Our target is the C-terminal treble-clef zinc-finger domain-containing elongation factor G-binding protein from Actinomycetes, possibly just one domain of it: MRPMTESEIRASFVNTSVRERKAITMPDAFDAIRWDRLDYLGWRDPKSPAIGYLVLAPAPDTRDDSGEGGGAEPTGIMLRAGAVPARTRPQCALCEDISLPNEVILFAARRAGAAGRKGDTVGTLICANFECSENVRRKPSSAMAGDDPERVRRLRIGALRERVARFVARVGEPVTR

Our starting design is a minibinder of 67 residues: MLRILWRIAEAVIEFEGGYTVEEKKEIYREIIKIIDKWLKENPNDPEYEDYESVRAMVAYMLEMMNN

The site is a patch of target strands, including R80, L106 and T121 through L125, bordered by loops that carry R87 and D120. The binder meets it with three helices. In the first, I13 makes a backbone hydrogen bond to target G123. In the second, K24 forms a salt bridge with target D120. The third lays M57, Y60 and M61 against target L106. Every residue we name from 80 upward belongs to the target, and every swap is in the binder. The structures and binding effects we discuss are all computed predictions, with nothing measured.

We begin with K24->H, in the second helix, and predicted affinity falls. The lysine pairs with target D120, whereas the histidine variant cannot be placed on the target with confidence. Histidine is shorter and mostly uncharged at neutral pH, so it probably cannot keep that salt bridge. The starting design remains the running best.

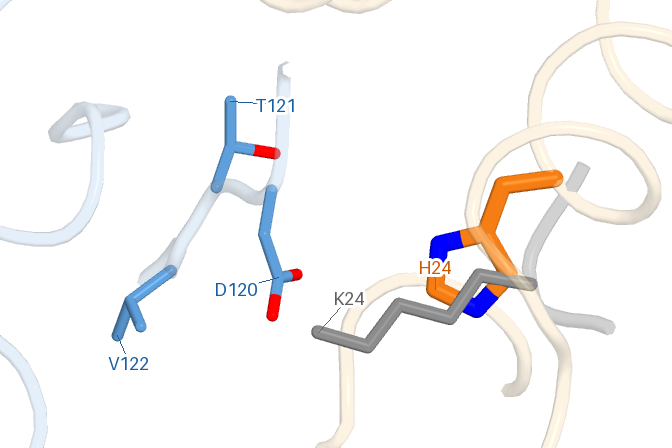
K24->H is shown with the old side chain in gray, the new one in orange, and target D120, T121 and V122 in blue. These views use one predicted model apiece and draw its polar contacts as dashes; a bond that most other predictions lack is treated as absent in the text.

At the same position, K24->I is also predicted to weaken binding. Again no reliable bound arrangement emerges, so we have no new contacts to read. Isoleucine offers a carboxylate neither charge nor hydrogen bonds. Together, the two swaps suggest that target D120 needs a long, positive partner, and we keep the lysine.

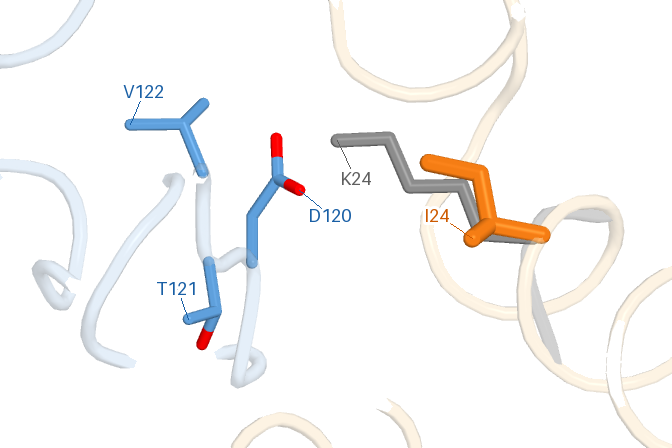
K24->I is laid onto the earlier design's pose, beside target D120, T121 and V122.

Next comes F15->G, in the loop after the first helix, and predicted affinity rises sharply. The phenylalanine has no consistent contact with the target, and the glycine only grazes V122, so contacts do not explain a gain this large. Perhaps removing the ring relieves crowding, or glycine lets the loop turn more comfortably. This candidate becomes the running best, and G15 is carried forward.

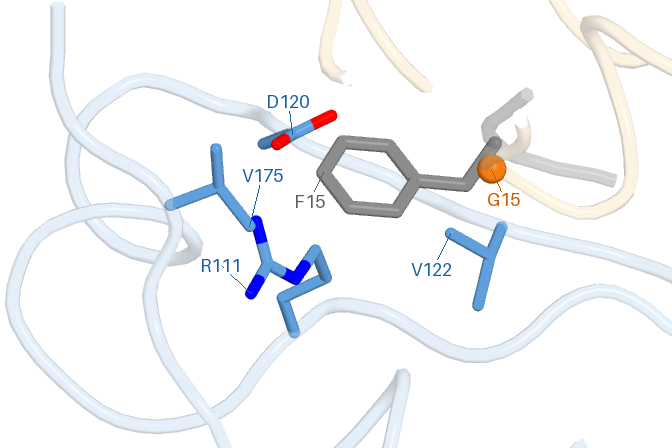
F15->G appears with target R111, D120, V122 and V175.

Moving to the third helix, E49->W leaves predicted affinity about where it is. The glutamate both rests against target R87 and forms a salt bridge with it. Tryptophan keeps the packing and gives up the charge pair. Aromatic rings often lie well against arginine, which may offset the loss, but the swap is not kept.

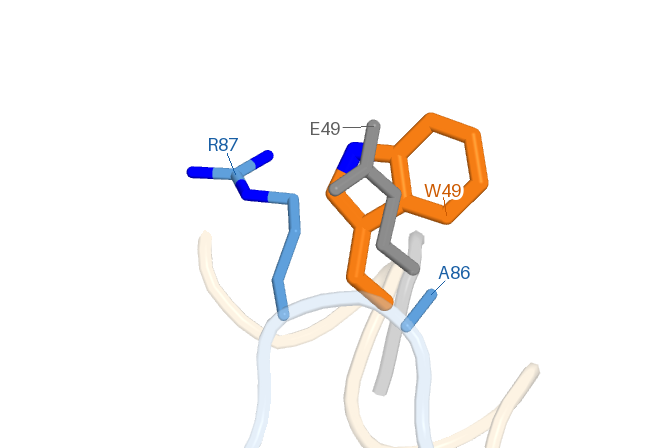
E49->W is drawn next to target A86 and R87.

With E49->Y, the complex is predicted to be about as stable as the running best. Tyrosine likewise leans on target R87 without a salt bridge, and the binder's neighboring D50 gains a hydrogen bond to target T88. The charge pair therefore looks dispensable, though neither ring improves on it. E49 stays.

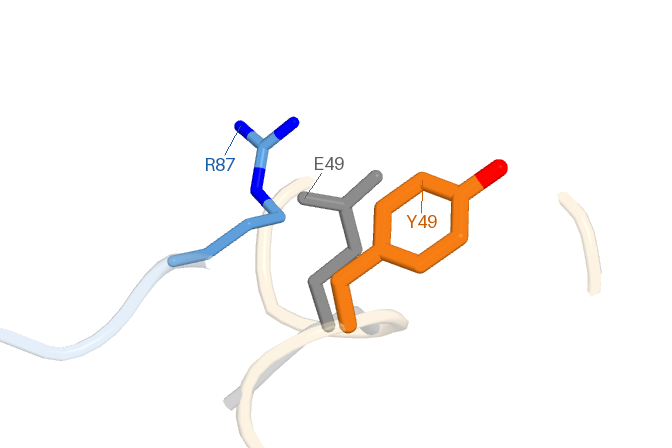
E49->Y is shown alongside target R87.

Further along that helix, A56->F makes no appreciable difference to predicted binding. Alanine only just reaches target P85, while phenylalanine spreads across A83, V84 and P85. Elsewhere, binder W6 loses its contact with target L125. Covering more of this target loop brings no net benefit here, and we keep the alanine.

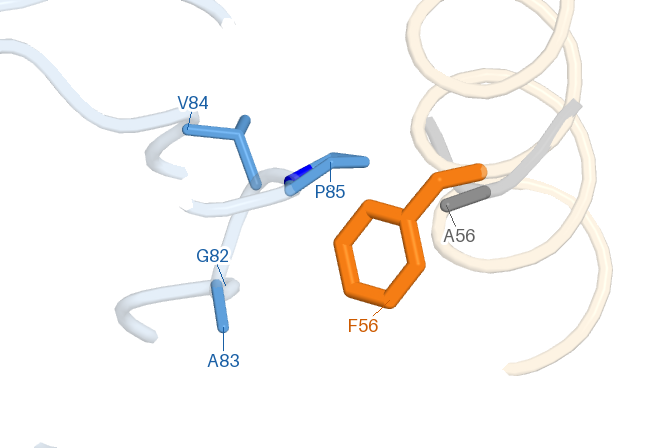
A56->F is seen with the target stretch from G82 to P85.

Near the end of the third helix, M65->Y is predicted to destabilize the complex. Methionine merely brushes target G119, D120 and T121. Tyrosine presses against them and hydrogen bonds to D120 and the backbone of T121. Binder D50, M57 and M64 gain contacts too, but V21 loses target K118 and M61 loses target A108. One reading is that fitting the ring in disturbs packing worth more than the additions. A richer set of contacts is no guarantee of a better design, and the swap is dropped.

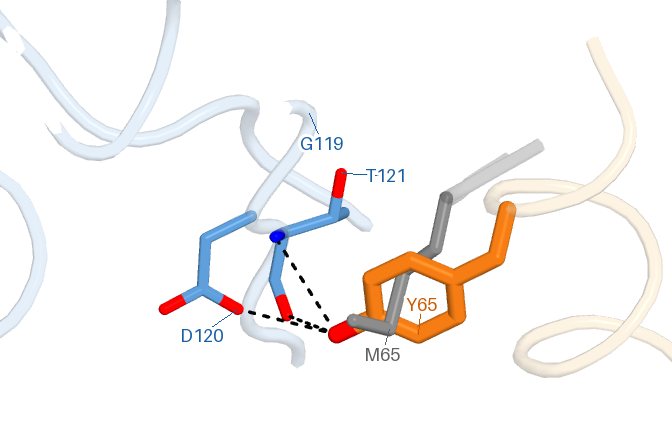
M65->Y appears beside target G119, D120 and T121.

Back in the first helix, we have E14->H, and predicted affinity holds roughly steady. Glutamate sits against target T124 and hydrogen bonds to it, and histidine does both as well. The backbone hydrogen bond to target R170 disappears, as does W6's contact with L125, while binder S53 and Y60 pick up target P85 and A81, respectively. These shifts may cancel, and the running best is unchanged.

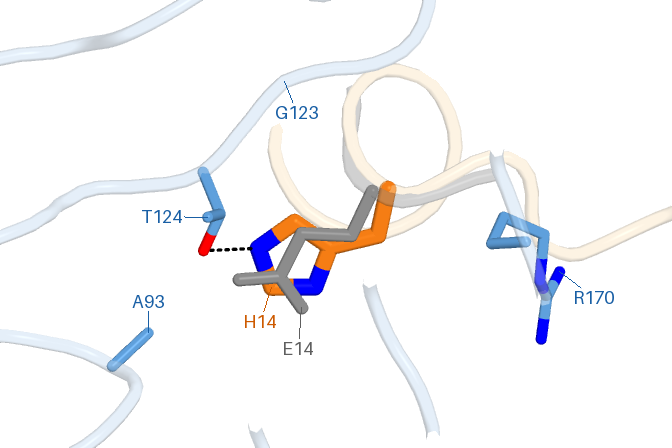
E14->H is drawn among target A93, G123, T124 and R170.

Now take Y60->F, in the third helix, which is predicted to strengthen binding. Tyrosine hydrogen bonds to the backbone of target R80 and A81 while lying against G82, L106 and A108. Phenylalanine, lacking the hydroxyl, keeps that packing and extends it to R80 and A81. Binder A56 also settles against target V84. A buried hydroxyl has to shed its water, and its hydrogen bonds may not repay that cost here, so a plain ring plausibly fits better. The running best now carries both G15 and F60.

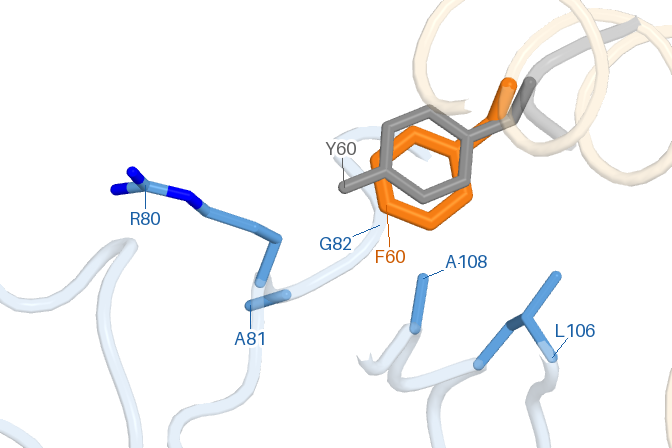
Y60->F is shown with target R80, A81, G82, L106 and A108.

One helical turn later, M64->E has little effect on predicted affinity. Like methionine, glutamate lies along target R80 and uses its backbone to hydrogen bond to R110, and it adds a salt bridge with R80. Water competes strongly for charged groups, which could explain why the extra pair earns so little. We stay with methionine.

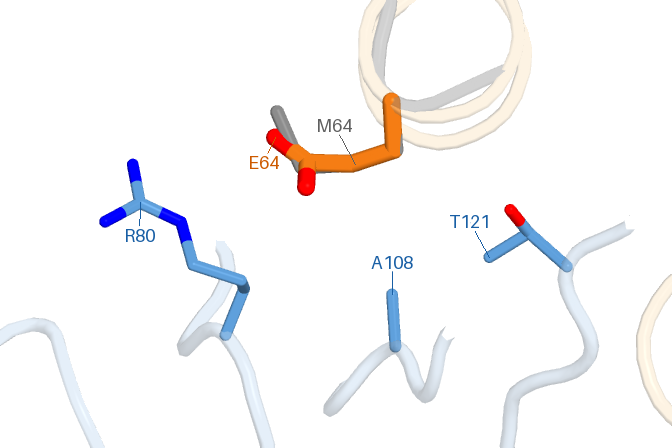
M64->E appears with target R80, A108 and T121.

In the loop beside binder G15, the swap E16->D is predicted to be about neutral for binding. Glutamate scarcely meets target R170, whereas the shorter aspartate forms a salt bridge with it, and W6 slips away from L125. Here too, a new charge pair gives no net gain, so the running best stands.

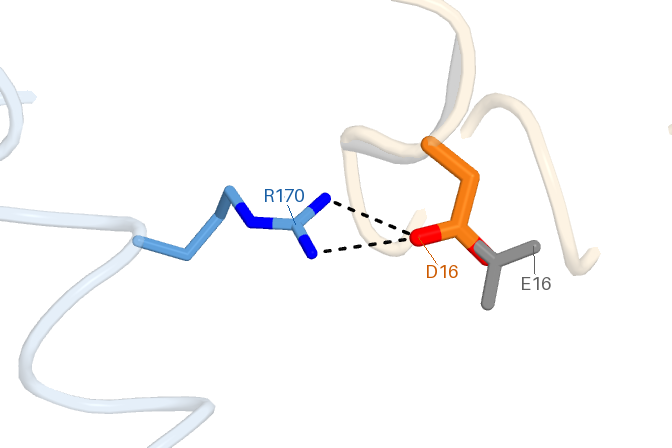
E16->D is drawn beside target R170.

Returning to position 65 with M65->L, we see essentially no change in predicted stability. Leucine turns methionine's glancing contacts into firmer ones with target D120 and T121. Binder S53 and M64 gain contacts, while V21 loses K118 and A56 loses V84. Unlike tyrosine, leucine leaves M61 against target A108, which may be why it is tolerated. It is not carried forward.

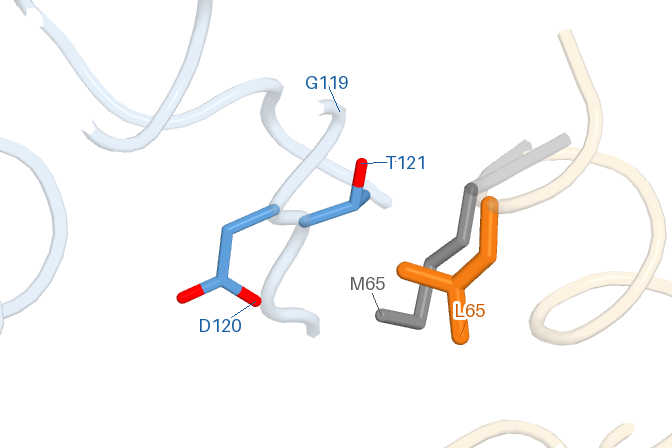
M65->L is seen next to target G119, D120 and T121.

The candidate E49->K reverses a charge, and predicted affinity hardly moves. The salt bridge and packing against target R87 give way to a faint contact. If that pair were holding the complex together, we would expect a penalty for putting a positive residue there. Taken with the two aromatic swaps, this suggests that position 49 contributes little, and we leave it alone.

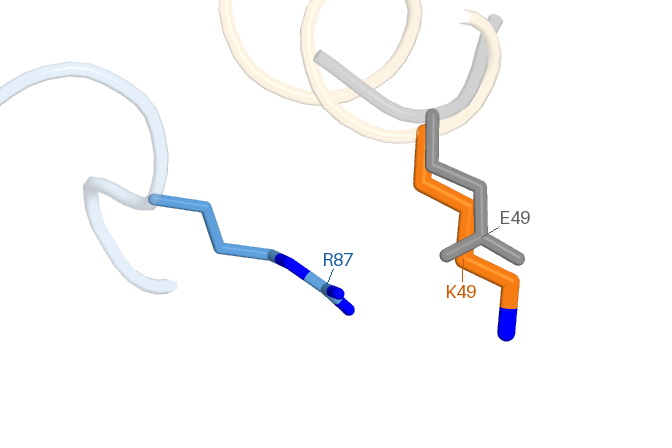
E49->K is shown with target R87.

Another reversal, E14->K, is predicted to bind about as well as the running best. Lysine keeps the backbone hydrogen bond to target R170 but loses glutamate's hold on T124. Binder S53 gains a contact, and W6, A56 and M61 each give up some packing. Since histidine does without R170 and lysine does without T124, neither link seems essential by itself. E14 remains.

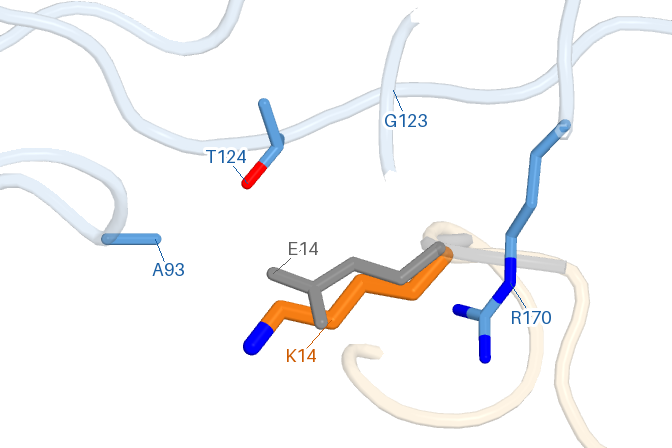
E14->K appears among target A93, G123, T124 and R170.

With M61->W, in the third helix, predicted affinity falls steeply. Methionine nestles among target L106, A108, T121, V122 and G123, in the middle of the site. Of these, tryptophan retains only L106, reaching instead to T124 and hydrogen bonding to the backbone of F107. Contacts shift elsewhere too, with gains at binder I13, V21 and D50 and losses at W6 and A56. The large, rigid ring probably cannot fit where the flexible methionine does, and so changes how the binder sits. We keep M61.

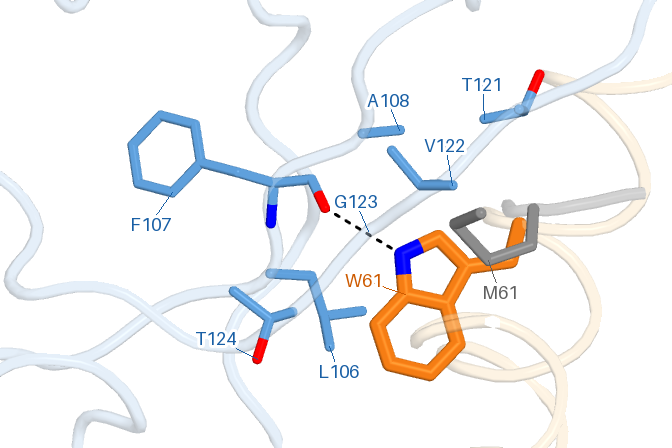
M61->W is drawn with target L106 through A108 and T121 through T124.

At the binder's C-terminus, N67->Q neither raises nor lowers predicted affinity to any clear degree. Both residues hydrogen bond to target R110 through their backbone, so a slightly longer side chain presumably matters little. W6 again parts from target L125, and the swap is set aside.

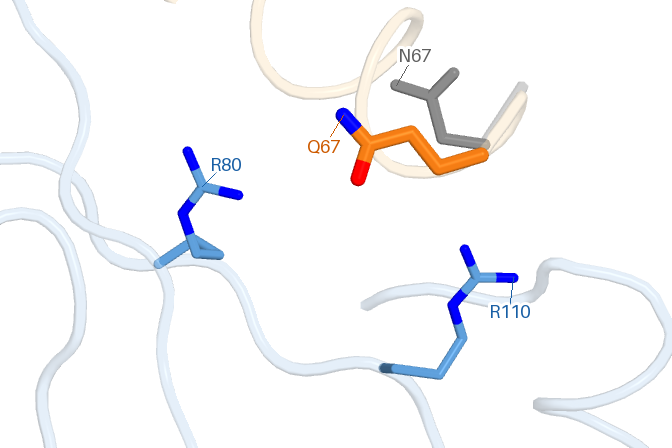
N67->Q is shown near target R80 and R110.

For M57->K, in the third helix, predicted binding is much the same. Methionine rests on target L106, and so does lysine, probably through the hydrocarbon part of its chain. The W6 contact with L125 is lost, as in several other neutral candidates, which suggests that it is a marginal one. Methionine stays.

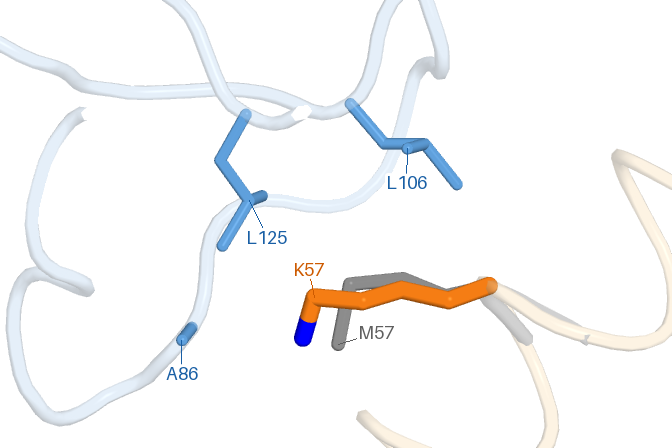
M57->K appears with target A86, L106 and L125.

The best design overall carries F15->G and Y60->F, and is predicted to bind far more strongly than the start: MLRILWRIAEAVIEGEGGYTVEEKKEIYREIIKIIDKWLKENPNDPEYEDYESVRAMVAFMLEMMNN

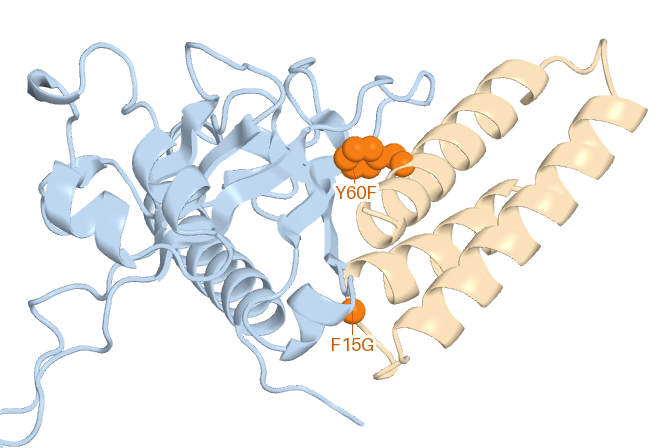
The whole final complex shows the target in pale blue and the binder in pale orange, with F15->G and Y60->F marked as orange spheres.

So what does this target want from a binder? The predictions favor a closely fitted nonpolar center over target L106 and A108, with a hydroxyl-free phenylalanine at binder position 60 and a flexible methionine at 61. They favor lysine at 24, which in the final design pairs with target D120 and hydrogen bonds to the backbone of T121. They strongly favor glycine over phenylalanine at 15, although that residue hardly meets the target. Around these positions, the binder's backbone hydrogen bonds from I13 to target G123, and from M64 and N67 to target R110.

Binder positions 14, 16, 49, 56, 57, 64 and 67 tolerate the swaps tried, and added salt bridges there bring no predicted gain. What the predictions tell us to avoid is trading the lysine at 24 for a shorter, uncharged residue, placing tyrosine at 65, and above all putting a ring as bulky as tryptophan at 61.